# Reading a Binder Interface on a DUF5666 Domain

The target is a DUF5666 domain-containing protein from candidate division NC10; DUF marks a domain of unknown function, and the sequence may be only one domain of the protein. The binder is a 64-residue minibinder. Every structure and every outcome here is computed by a prediction model, and none has been tested in the laboratory.

Target sequence: MKLCKPFITLTVTIALIALGKAGPSPAADRDTAATPTEAAQGETAMVRTVVGTVTAVVPESNTLVVAVPTGKTDTLVVGASVTDQTVIKEGRTTKRLADLKVGDRVWMQFERVESGDIARTIVIK

Starting binder sequence: QNMPFFYSLRDLRRMYRRFKAKGYKKAAAVMKRAIEEKEKDGGVTAKTRAEFYAVNNLYYGDVL

Computed backbone of the complex, before any changes:
């Protein structure tokens, strides 16, 4: 019996680092991805983290949208799909997507895949 | 739908074509739905807007 070697059991890289990758930048009215450093992470799953403020909670699509400050006046908007595998917590308390509100500060770890960004862990601050 | 959505039909069609060419089926489907809603209603639903932000950053990065 083969256990799929799924993802590295633990954190691949929790903090996103700016490795001299091009900054956020492109869009004034258009959101830009905060996807700067995936290549520097190499072969680990394409896992990224951001810290920001919830701007939308959309249960109908299981999607959380977070605004991430990237400079003095610059902001990136990052959405992620929330699945039944996604862990949402505040302190030691497990929460649900519906418990998040616009304005909440969150640390969000997500995986970027062909189908989009998928939330792995969301910590309400 | 509460937040502004400032992507034009031209932007959405460009993103759709690129996602389709790359085989990103879900992202392409989201763009197509955004295009259809914008053509019909002049804007997108909150559901489509949120899904758009979950896929739009794939446009600038090619990670699989």
């Amino acid at each position: 019996m083969k256990l799929c070697k799924p993802f590295i059991t633990l954190t691949v890289t929790i903090a996103l680092i700016a490795l001299g990758k091009a900054g956020p930048s492109p869009a004034a009215d258009r959101d830009t991805a905060a996807t700067p450093t995936e290549a520097a992470q190499g072969e680990t799953a394409m896992v990224r983290t951001v810290v920001g403020t919830v701007t939308a909670v959309v249960p109908e699509s299981n999607t959380l949208v977070v605004a991430v400050p990237t400079g003095k006046t610059d902001t990136l908007v990052v959405g992620a799909s929330v699945t039944d595998q996604t862990v949402i917590k505040e302190g030691r308390t497990t929460k649900r997507l519906a418990d998040l509100k616009v304005g909440d500060r969150v640390w969000m770890q997500f995986e970027r895949v062909e189908s989009g960004d998928i939330a792995r862990t969301i910590v309400i601050k | 739908q509460n937040m502004p959505f400032f992507y034009s039909l031209r932007d959405l069609r460009r993103m759709y074509r690129r996602f389709k060419a790359k085989g990103y089926k879900k992202a392409a489907a989201v763009m197509k739905r955004a295009i259809e809603e914008k053509e019909k209603d002049g804007g997108v639903t909150a559901k489509t807007r949120a899904e758009f932000y979950a896929v739009n950053n794939l446009y600038y990065g090619d990670v699989l």

The site on the target is mostly strand. Greasy residues such as Val58, Val65, Leu76, Val77 and Val78 lie among small ones (Gly79, Ala80, Ser81) and charged ones (Arg48, Arg112, Glu114, Asp117). In the starting model, the binder's third helix covers much of this surface: Ala50 rests on Val58 and Thr63, Tyr53 on Val65 and Val77, Ala54 on Gly79 and Ala80, and Leu58 on Arg112 and Gly116. Two backbone-to-backbone hydrogen bonds, Tyr53 to Gly79 and Ala54 to Asp117, tie the helix to the target. Each design below is compared with the baseline, the best design so far.

## 1. A54R and N57G

Both replacements fall on the binder's third helix. Together they are predicted to be strongly deleterious, and the baseline stays as it was. Ala54 sits against the target's Gly79 and Ala80, while Asn57 only grazes Val78, Arg112 and Asp117. With Arg54 and Gly57, the model cannot place the binder with assurance, so no new contacts can be read. Possibly the long, charged arginine is too bulky for this pose, but the pair does not separate the two effects.

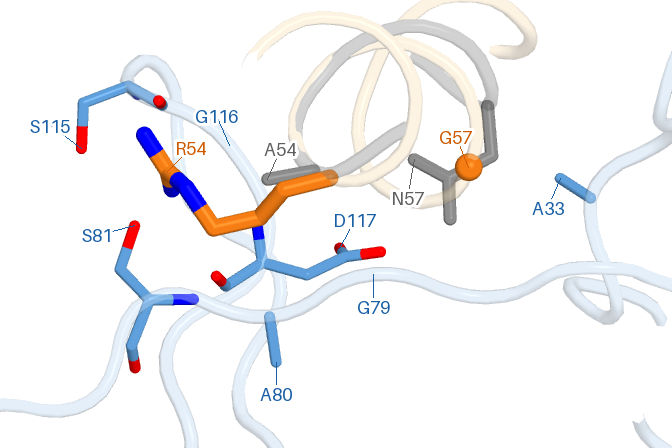
Binder replacements A54R and N57G laid onto the earlier pose, old side chains gray and new ones orange, near target residues Gly79, Ala80 and Asp117 in blue. Here and below, any dashes link polar atoms that lie close in one sampled model; the text goes by what most predictions agree on, which may be fewer bonds.

## 2. K47L, A54L and N57Q

Three positions on the third helix change at once. This design ranks far lower than the baseline, which is kept. Lys47 had rested on the target's Ser61, Ala54 on Gly79 and Ala80, and Asn57 had made only slight contact. None of these can be traced in the variant, whose placement is uncertain. Leucine is much larger than alanine, so crowding at position 54 is a reasonable inference, though the other two replacements could also contribute.

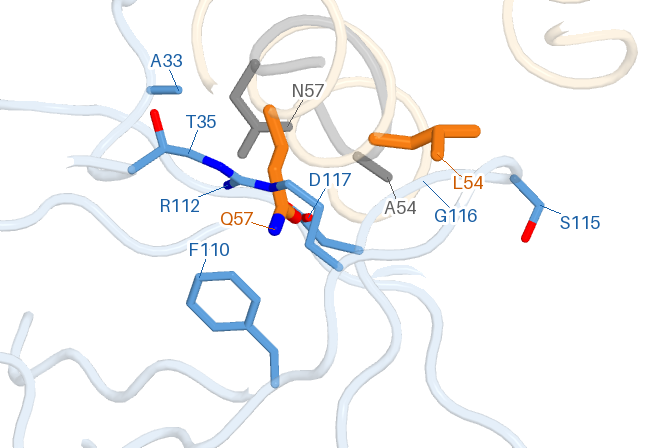
Binder replacements A54L and N57Q laid onto the earlier pose, near target residues Arg112, Gly116 and Asp117.

## 3. A50L, L58Y and L64W

Two helix positions and the binder's last residue are altered. By the score, the result is far inferior, and the baseline does not move. Ala50 lies on the target's Val58 and Thr63, and Leu58 on Arg112 and Gly116; Leu64 has no steady contact. The model finds no reliable placement for the variant. All three new side chains are larger, so a close-fitting surface may have no room for them, but which one matters most is unknown.

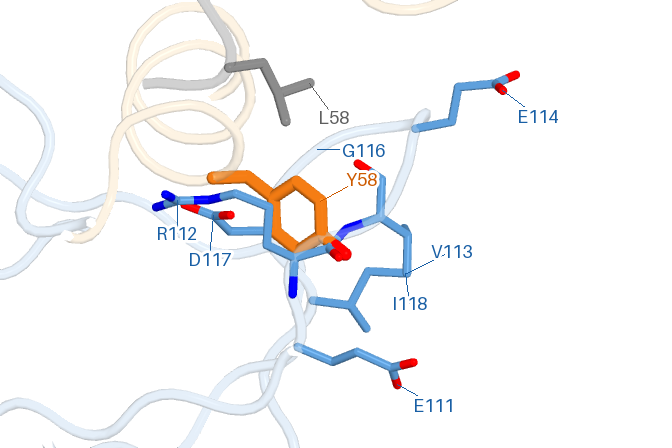
Binder replacement L58Y laid onto the earlier pose, near target residues Arg112, Glu114 and Gly116.

## 4. F6Y, Y7F and R14N

These replacements lie in the binder's N-terminal loop and first helix. Predicted binding is much weaker, and the baseline is retained. None of the three original residues holds a steady contact with the target, and the variant's position on the target is not predicted with confidence. The contacts therefore do not explain the drop. It does show that residues away from the interface can matter to the prediction.

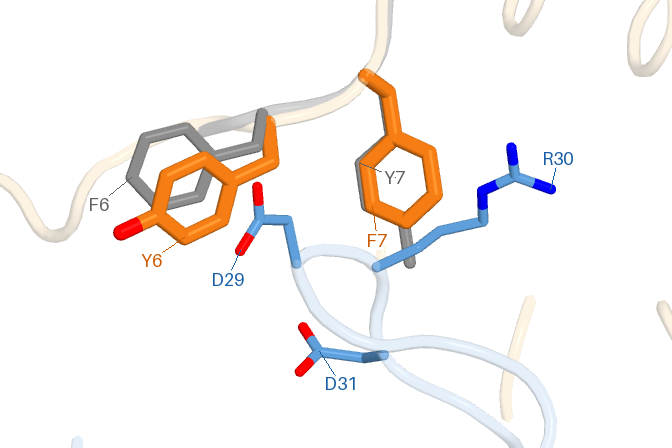
Binder replacements F6Y and Y7F laid onto the earlier pose, near target residues Asp29, Arg30 and Asp31.

## 5. N57G and L64I

Here Gly57 returns, now paired with a change at the binder's C-terminal end. The design ranks higher and becomes the new baseline, carrying both replacements. Gly57 keeps only a faint touch on the target's Arg112. Ile64 gains a contact that Leu64 lacked, lying against Leu76, and the whole pose shifts. A greasy side chain meeting another greasy one is a plausible source of the gain, but the glycine may contribute too.

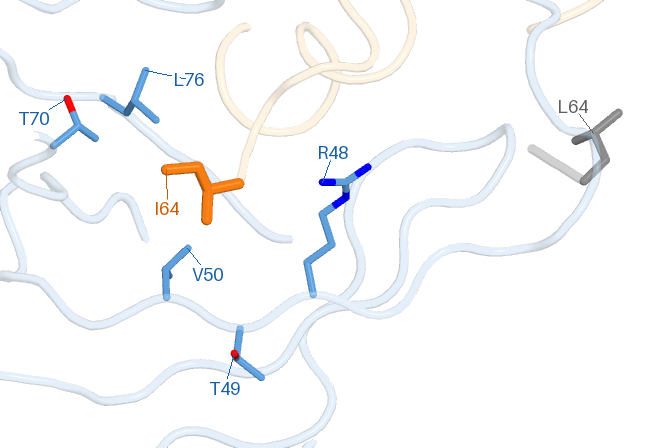
Binder replacement L64I, with the old binder laid onto the new pose, near target residues Arg48, Thr70 and Leu76.

## 6. D11Q, Y53F and Y59F

One replacement is on the first helix and two are on the third. Together they are expected to help, and all three pass into the new baseline. Neither position 11 nor position 59 has steady target contact before or after. Phe53 keeps everything Tyr53 had: the packing against the target's Val65 and Val77, and the backbone-to-backbone bond with Gly79. The pose moves, and Ile64 loses Leu76. Phenylalanine lacks tyrosine's hydroxyl, which may suit the greasy valines better, but the trio does not prove it.

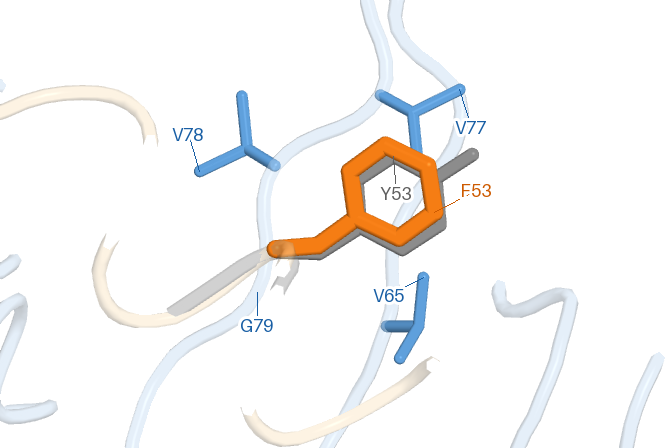
Binder replacement Y53F, with the old binder laid onto the new pose, near target residues Val65, Val77 and Gly79.

## 7. A46L, F53Y and A54R

Three third-helix positions change, with tyrosine restored at 53 and arginine back at 54. The design is inferior by the score, though not drastically, so the baseline stands. The contacts look richer. Arg54's side chain hydrogen-bonds to the target's Thr63 and Ser81 and to the backbone of Ser61, while its backbone bond with Asp117 survives. Gln1 and Asn2 also gain contacts around Ala56, Val57 and Thr55. Leu46 loses a slight touch on Val58, and Tyr53 matches Phe53 contact for contact. The tyrosine hydroxyl beside the valines may carry a cost, but the contacts alone do not settle it.

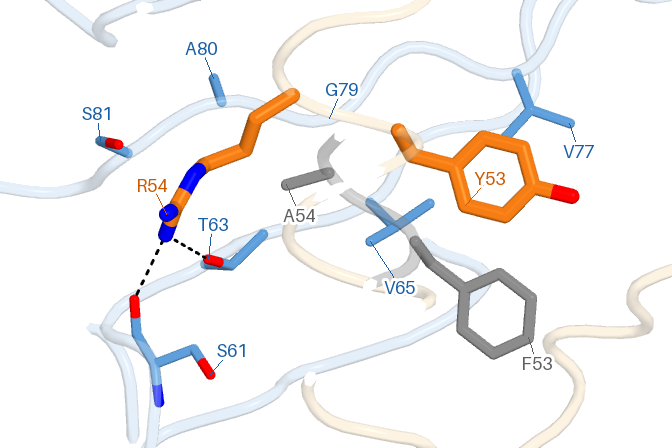
Binder replacements A54R and F53Y, near target residues Ser61, Thr63, Val65, Val77 and Ser81.

## 8. A46L, A54R and G61P

Leu46 and Arg54 appear again, this time with Phe53 left in place and a proline in the C-terminal loop. This combination is predicted to be beneficial, and it becomes the baseline with all three replacements. Arg54 again reaches Thr63, Ser81 and the backbone of Ser61 on the target, and keeps its backbone bond with Asp117. Gly61 had only brushed Arg48 and Arg112; Pro61 makes a backbone hydrogen bond to Arg48. Leu58 now also touches Glu114, and Ile64 regains Leu76 and bonds through its backbone to Arg112. Arginine's length and polarity plausibly suit the polar groups around position 54, though no single replacement is isolated.

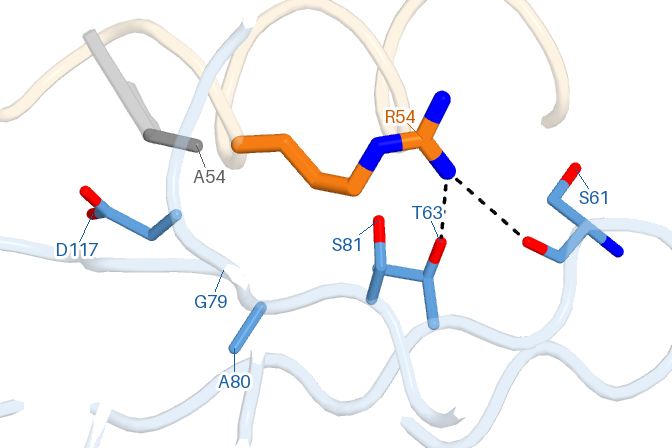
Binder replacement A54R, near target residues Ser61, Thr63, Ala80, Ser81 and Asp117.

## 9. A50F, L58A and P61A

Two helix positions and the loop proline are replaced. The design is expected to hurt binding badly, and the baseline remains. Ala50 had been lying on the target's Val58 and Thr63, Leu58 on Arg112 and Glu114, and Pro61 had its backbone bond to Arg48. No dependable pose emerges to show what replaces them. Phe50 is far bulkier than alanine and Ala58 far smaller than leucine, so a mismatch in size is the likeliest reading.

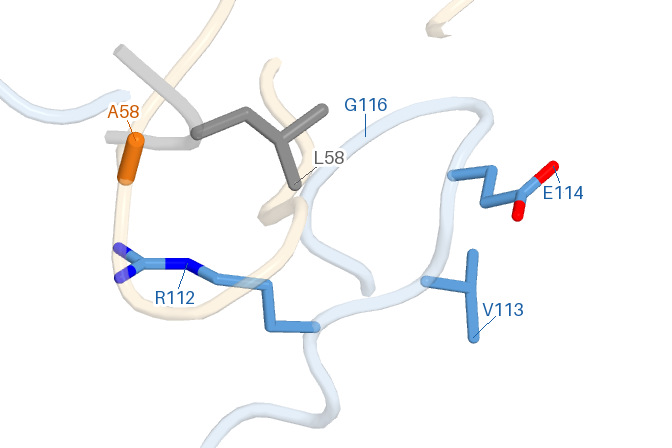
Binder replacement L58A laid onto the earlier pose, near target residues Arg112, Glu114 and Gly116.

## 10. Y24K, P61K and I64Q

All three positions are in binder loops. The score places this design far below the baseline, which is unchanged. Tyr24 rests on the target's Glu114, and Ile64 on Leu76 and Val78, with backbone bonds from Ile64 to Arg48 and Arg112. The variant's placement is too uncertain to read. Glutamine is polar and a poor match for Leu76 and Val78, which may explain part of the loss.

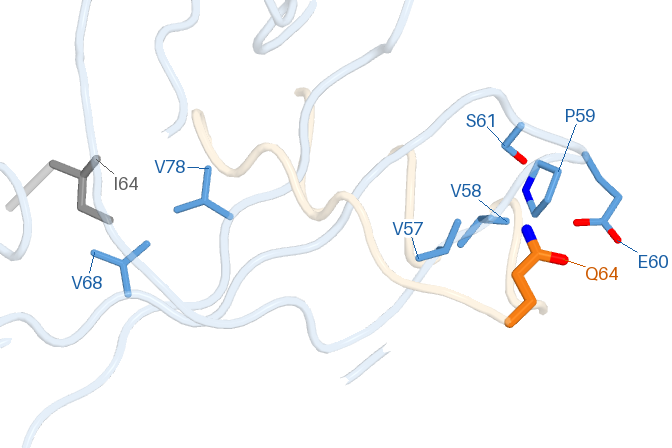
Binder replacement I64Q laid onto the earlier pose, near target residues Val58, Val68 and Val78.

## 11. Y24W, A50G and D62P

This set spans two loops and the third helix. Predicted binding is far weaker, and the baseline holds. Tyr24 had contacted the target's Glu114 and Ala50 had contacted Val58 and Thr63, whereas Asp62 had no steady partner. The model is unsure where this variant sits. Glycine lacks alanine's methyl group and loosens helices, a possible reason, but the other two replacements cannot be excluded.

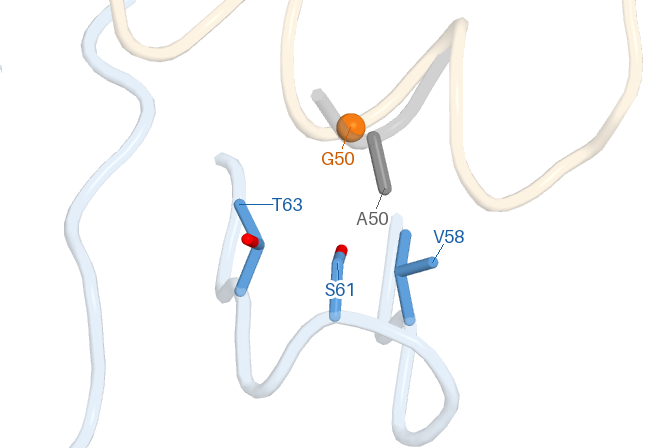
Binder replacement A50G, near target residues Val58, Ser61 and Thr63.

## 12. A27R, L58N and Y60L

The second helix, the third helix and the loop after it each take one replacement. The outcome is strongly deleterious by prediction, leaving the baseline in place. Ala27 barely meets the target's Glu114, Leu58 lies on Arg112 and Glu114, and Tyr60 covers Leu76. No trustworthy pose shows their successors. Asn58 trades a greasy side chain for a polar one, which may weaken the packing there.

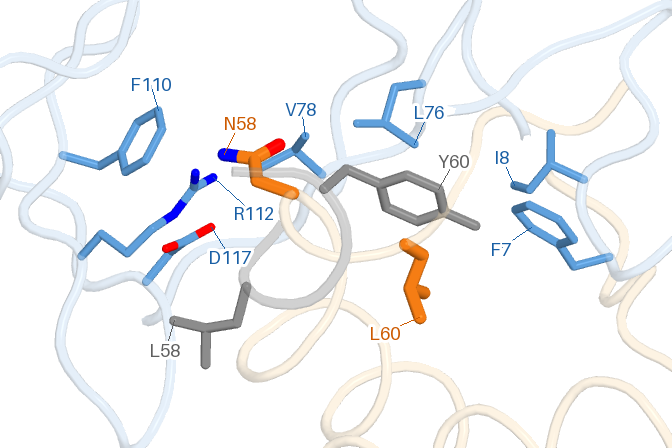
Binder replacements L58N and Y60L laid onto the earlier pose, near target residues Leu76, Val78, Phe110 and Arg112.

## 13. F53L, L58F and P61D

Two greasy helix residues and the loop proline change. This design ranks far lower, and the baseline is kept. Phe53 had covered the target's Val65 and Val77, Leu58 had touched Arg112 and Glu114, and Pro61 had bonded to Arg48 through its backbone. The variant cannot be positioned reliably. Leu53 lacks the aromatic ring that lay over the valines, one possible cause among three.

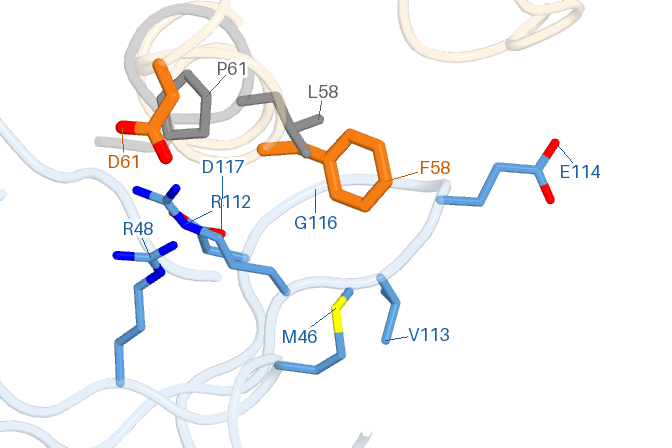
Binder replacements L58F and P61D, near target residues Arg48, Arg112 and Glu114.

## 14. Y24R and L58F

Phe58 is tried again, now beside a loop arginine. The design is far inferior by the score, so the baseline persists. This time the new contacts are visible. Arg24 still lies on the target's Glu114, and Phe58 spreads over Val50, Leu76, Val78, Phe110 and Arg112. Yet the pose shifts, Asn56 loses its side-chain bond to the backbone of Val77, and Ile64 loses its backbone bond to Arg112. The larger ring may gain greasy contact at the expense of these bonds.

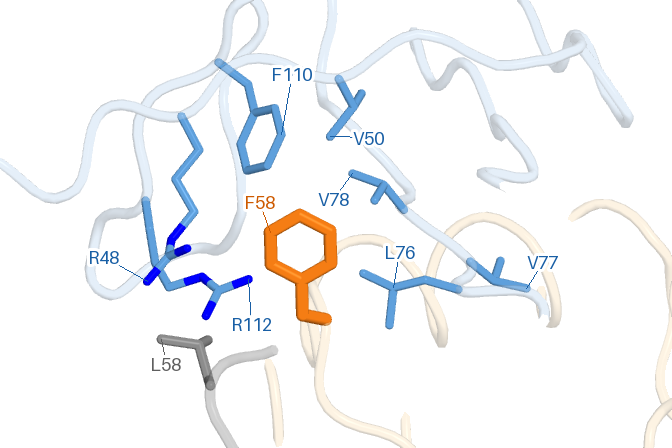
Binder replacement L58F, with the old binder laid onto the new pose, near target residues Val50, Leu76, Val78 and Phe110.

## 15. Q11D, G23E and L58T

The first helix, a loop and the third helix are each altered. Together the replacements are expected to hurt greatly, and the baseline does not change. Thr58 keeps the target's Arg112 but loses Glu114, and Glu23 loses Gly23's slight touch on Glu114. Met3 gains Val65 and Lys47 gains Glu60, while Lys26 loses Ser115, Val63 loses Thr70, and Asn56 loses its bond to Val77. Repulsion between the like charges of Glu23 and Glu114 may contribute.

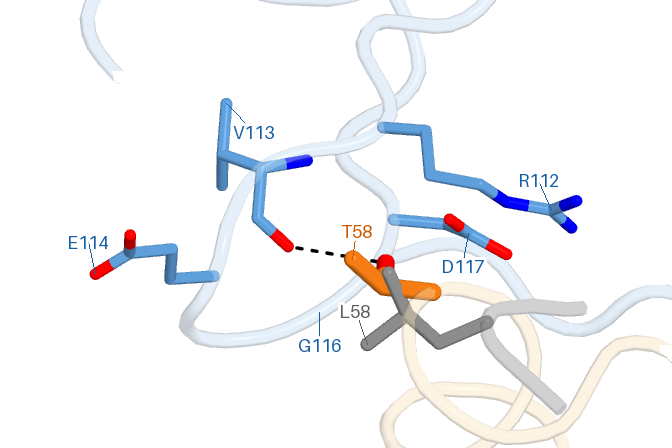
Binder replacement L58T, near target residues Arg112, Glu114 and Gly116.

## 16. N2H, Q11E and V55L

These positions lie in the N-terminal loop, the first helix and the third helix. The design falls far below the baseline, which is retained. Glu11 now lies against the target's Phe7, and Leu55 gains a firmer hold on Ser115. In exchange, His2 gives up slight touches on Thr55 and Ala56, and Met3 loses Ala56. Such modest exchanges do not account for so large a drop.

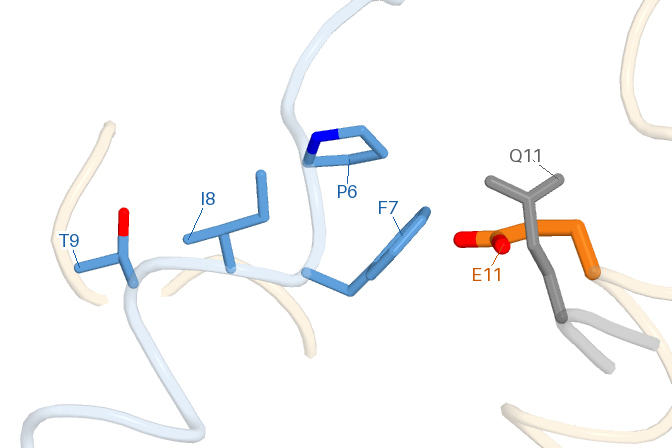
Binder replacement Q11E, near target residues Pro6, Phe7 and Ile8.

## 17. R14M, K26Y and A50E

One replacement falls on each of the three helices. Predicted binding is much weaker, and the baseline stays put. Arg14 has no steady target contact, Lys26 rests on the target's Ser115, and Ala50 on Val58 and Thr63. The variant has no clear pose. Glu50 would bring a charge close to greasy Val58, a plausible problem, though the other replacements may share in it.

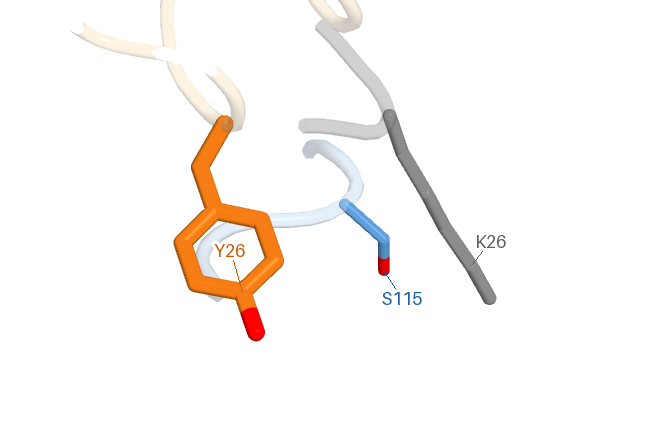
Binder replacement K26Y laid onto the earlier pose, near target residue Ser115.

## The best design and what this target wants

The overall best is design 8, predicted to be far superior to the starting binder. It carries D11Q, A46L, Y53F, A54R, N57G, Y59F, G61P and L64I.

Final binder sequence: QNMPFFYSLRQLRRMYRRFKAKGYKKAAAVMKRAIEEKEKDGGVTLKTRAEFFRVNGLFYPDVI

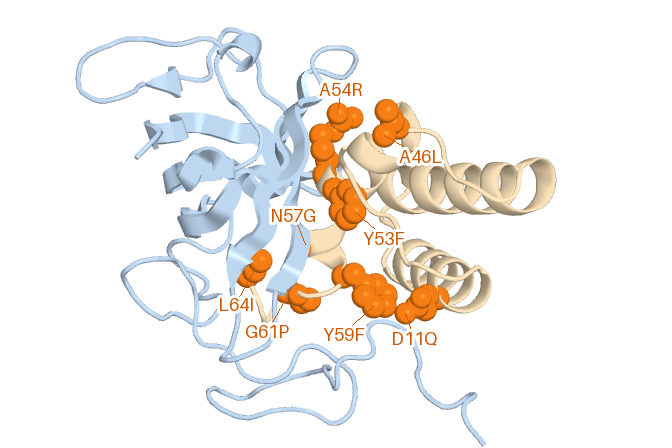
The whole final complex, target pale blue and binder pale orange, with side chains that differ from the start shown as orange spheres.

The predictions favor a third helix that fits closely. Position 50 wants a small side chain against Val58 and Thr63: glycine, leucine, phenylalanine and glutamate all appear in failed designs, always in company. Position 53 suits an aromatic residue over Val65 and Val77, with phenylalanine tentatively ahead of tyrosine. Position 54 can use arginine to reach Ser61, Thr63 and Ser81, but only in some settings, since it also appears in designs that fell short. At position 58, leucine has outlasted alanine, threonine, asparagine, tyrosine and phenylalanine, so neither shrinking nor enlarging it looks promising.

Around the helix, tyrosine at 24 is favored beside Glu114. Lysine and arginine there came with large losses, so opposite charge alone is not enough. At the C-terminal end, isoleucine at 64 suits Leu76 and Val78, while proline at 61 accompanies a backbone bond to Arg48. Glycine at 57 is tolerated in the best design, though it also occurs in a failed one.

What to avoid, with the doubt that grouped replacements impose, is bulk or charge at position 50, polar side chains at 58 and 64, and the assumption that more contacts mean a better design. Designs 7 and 14 both gained contacts and still ranked lower.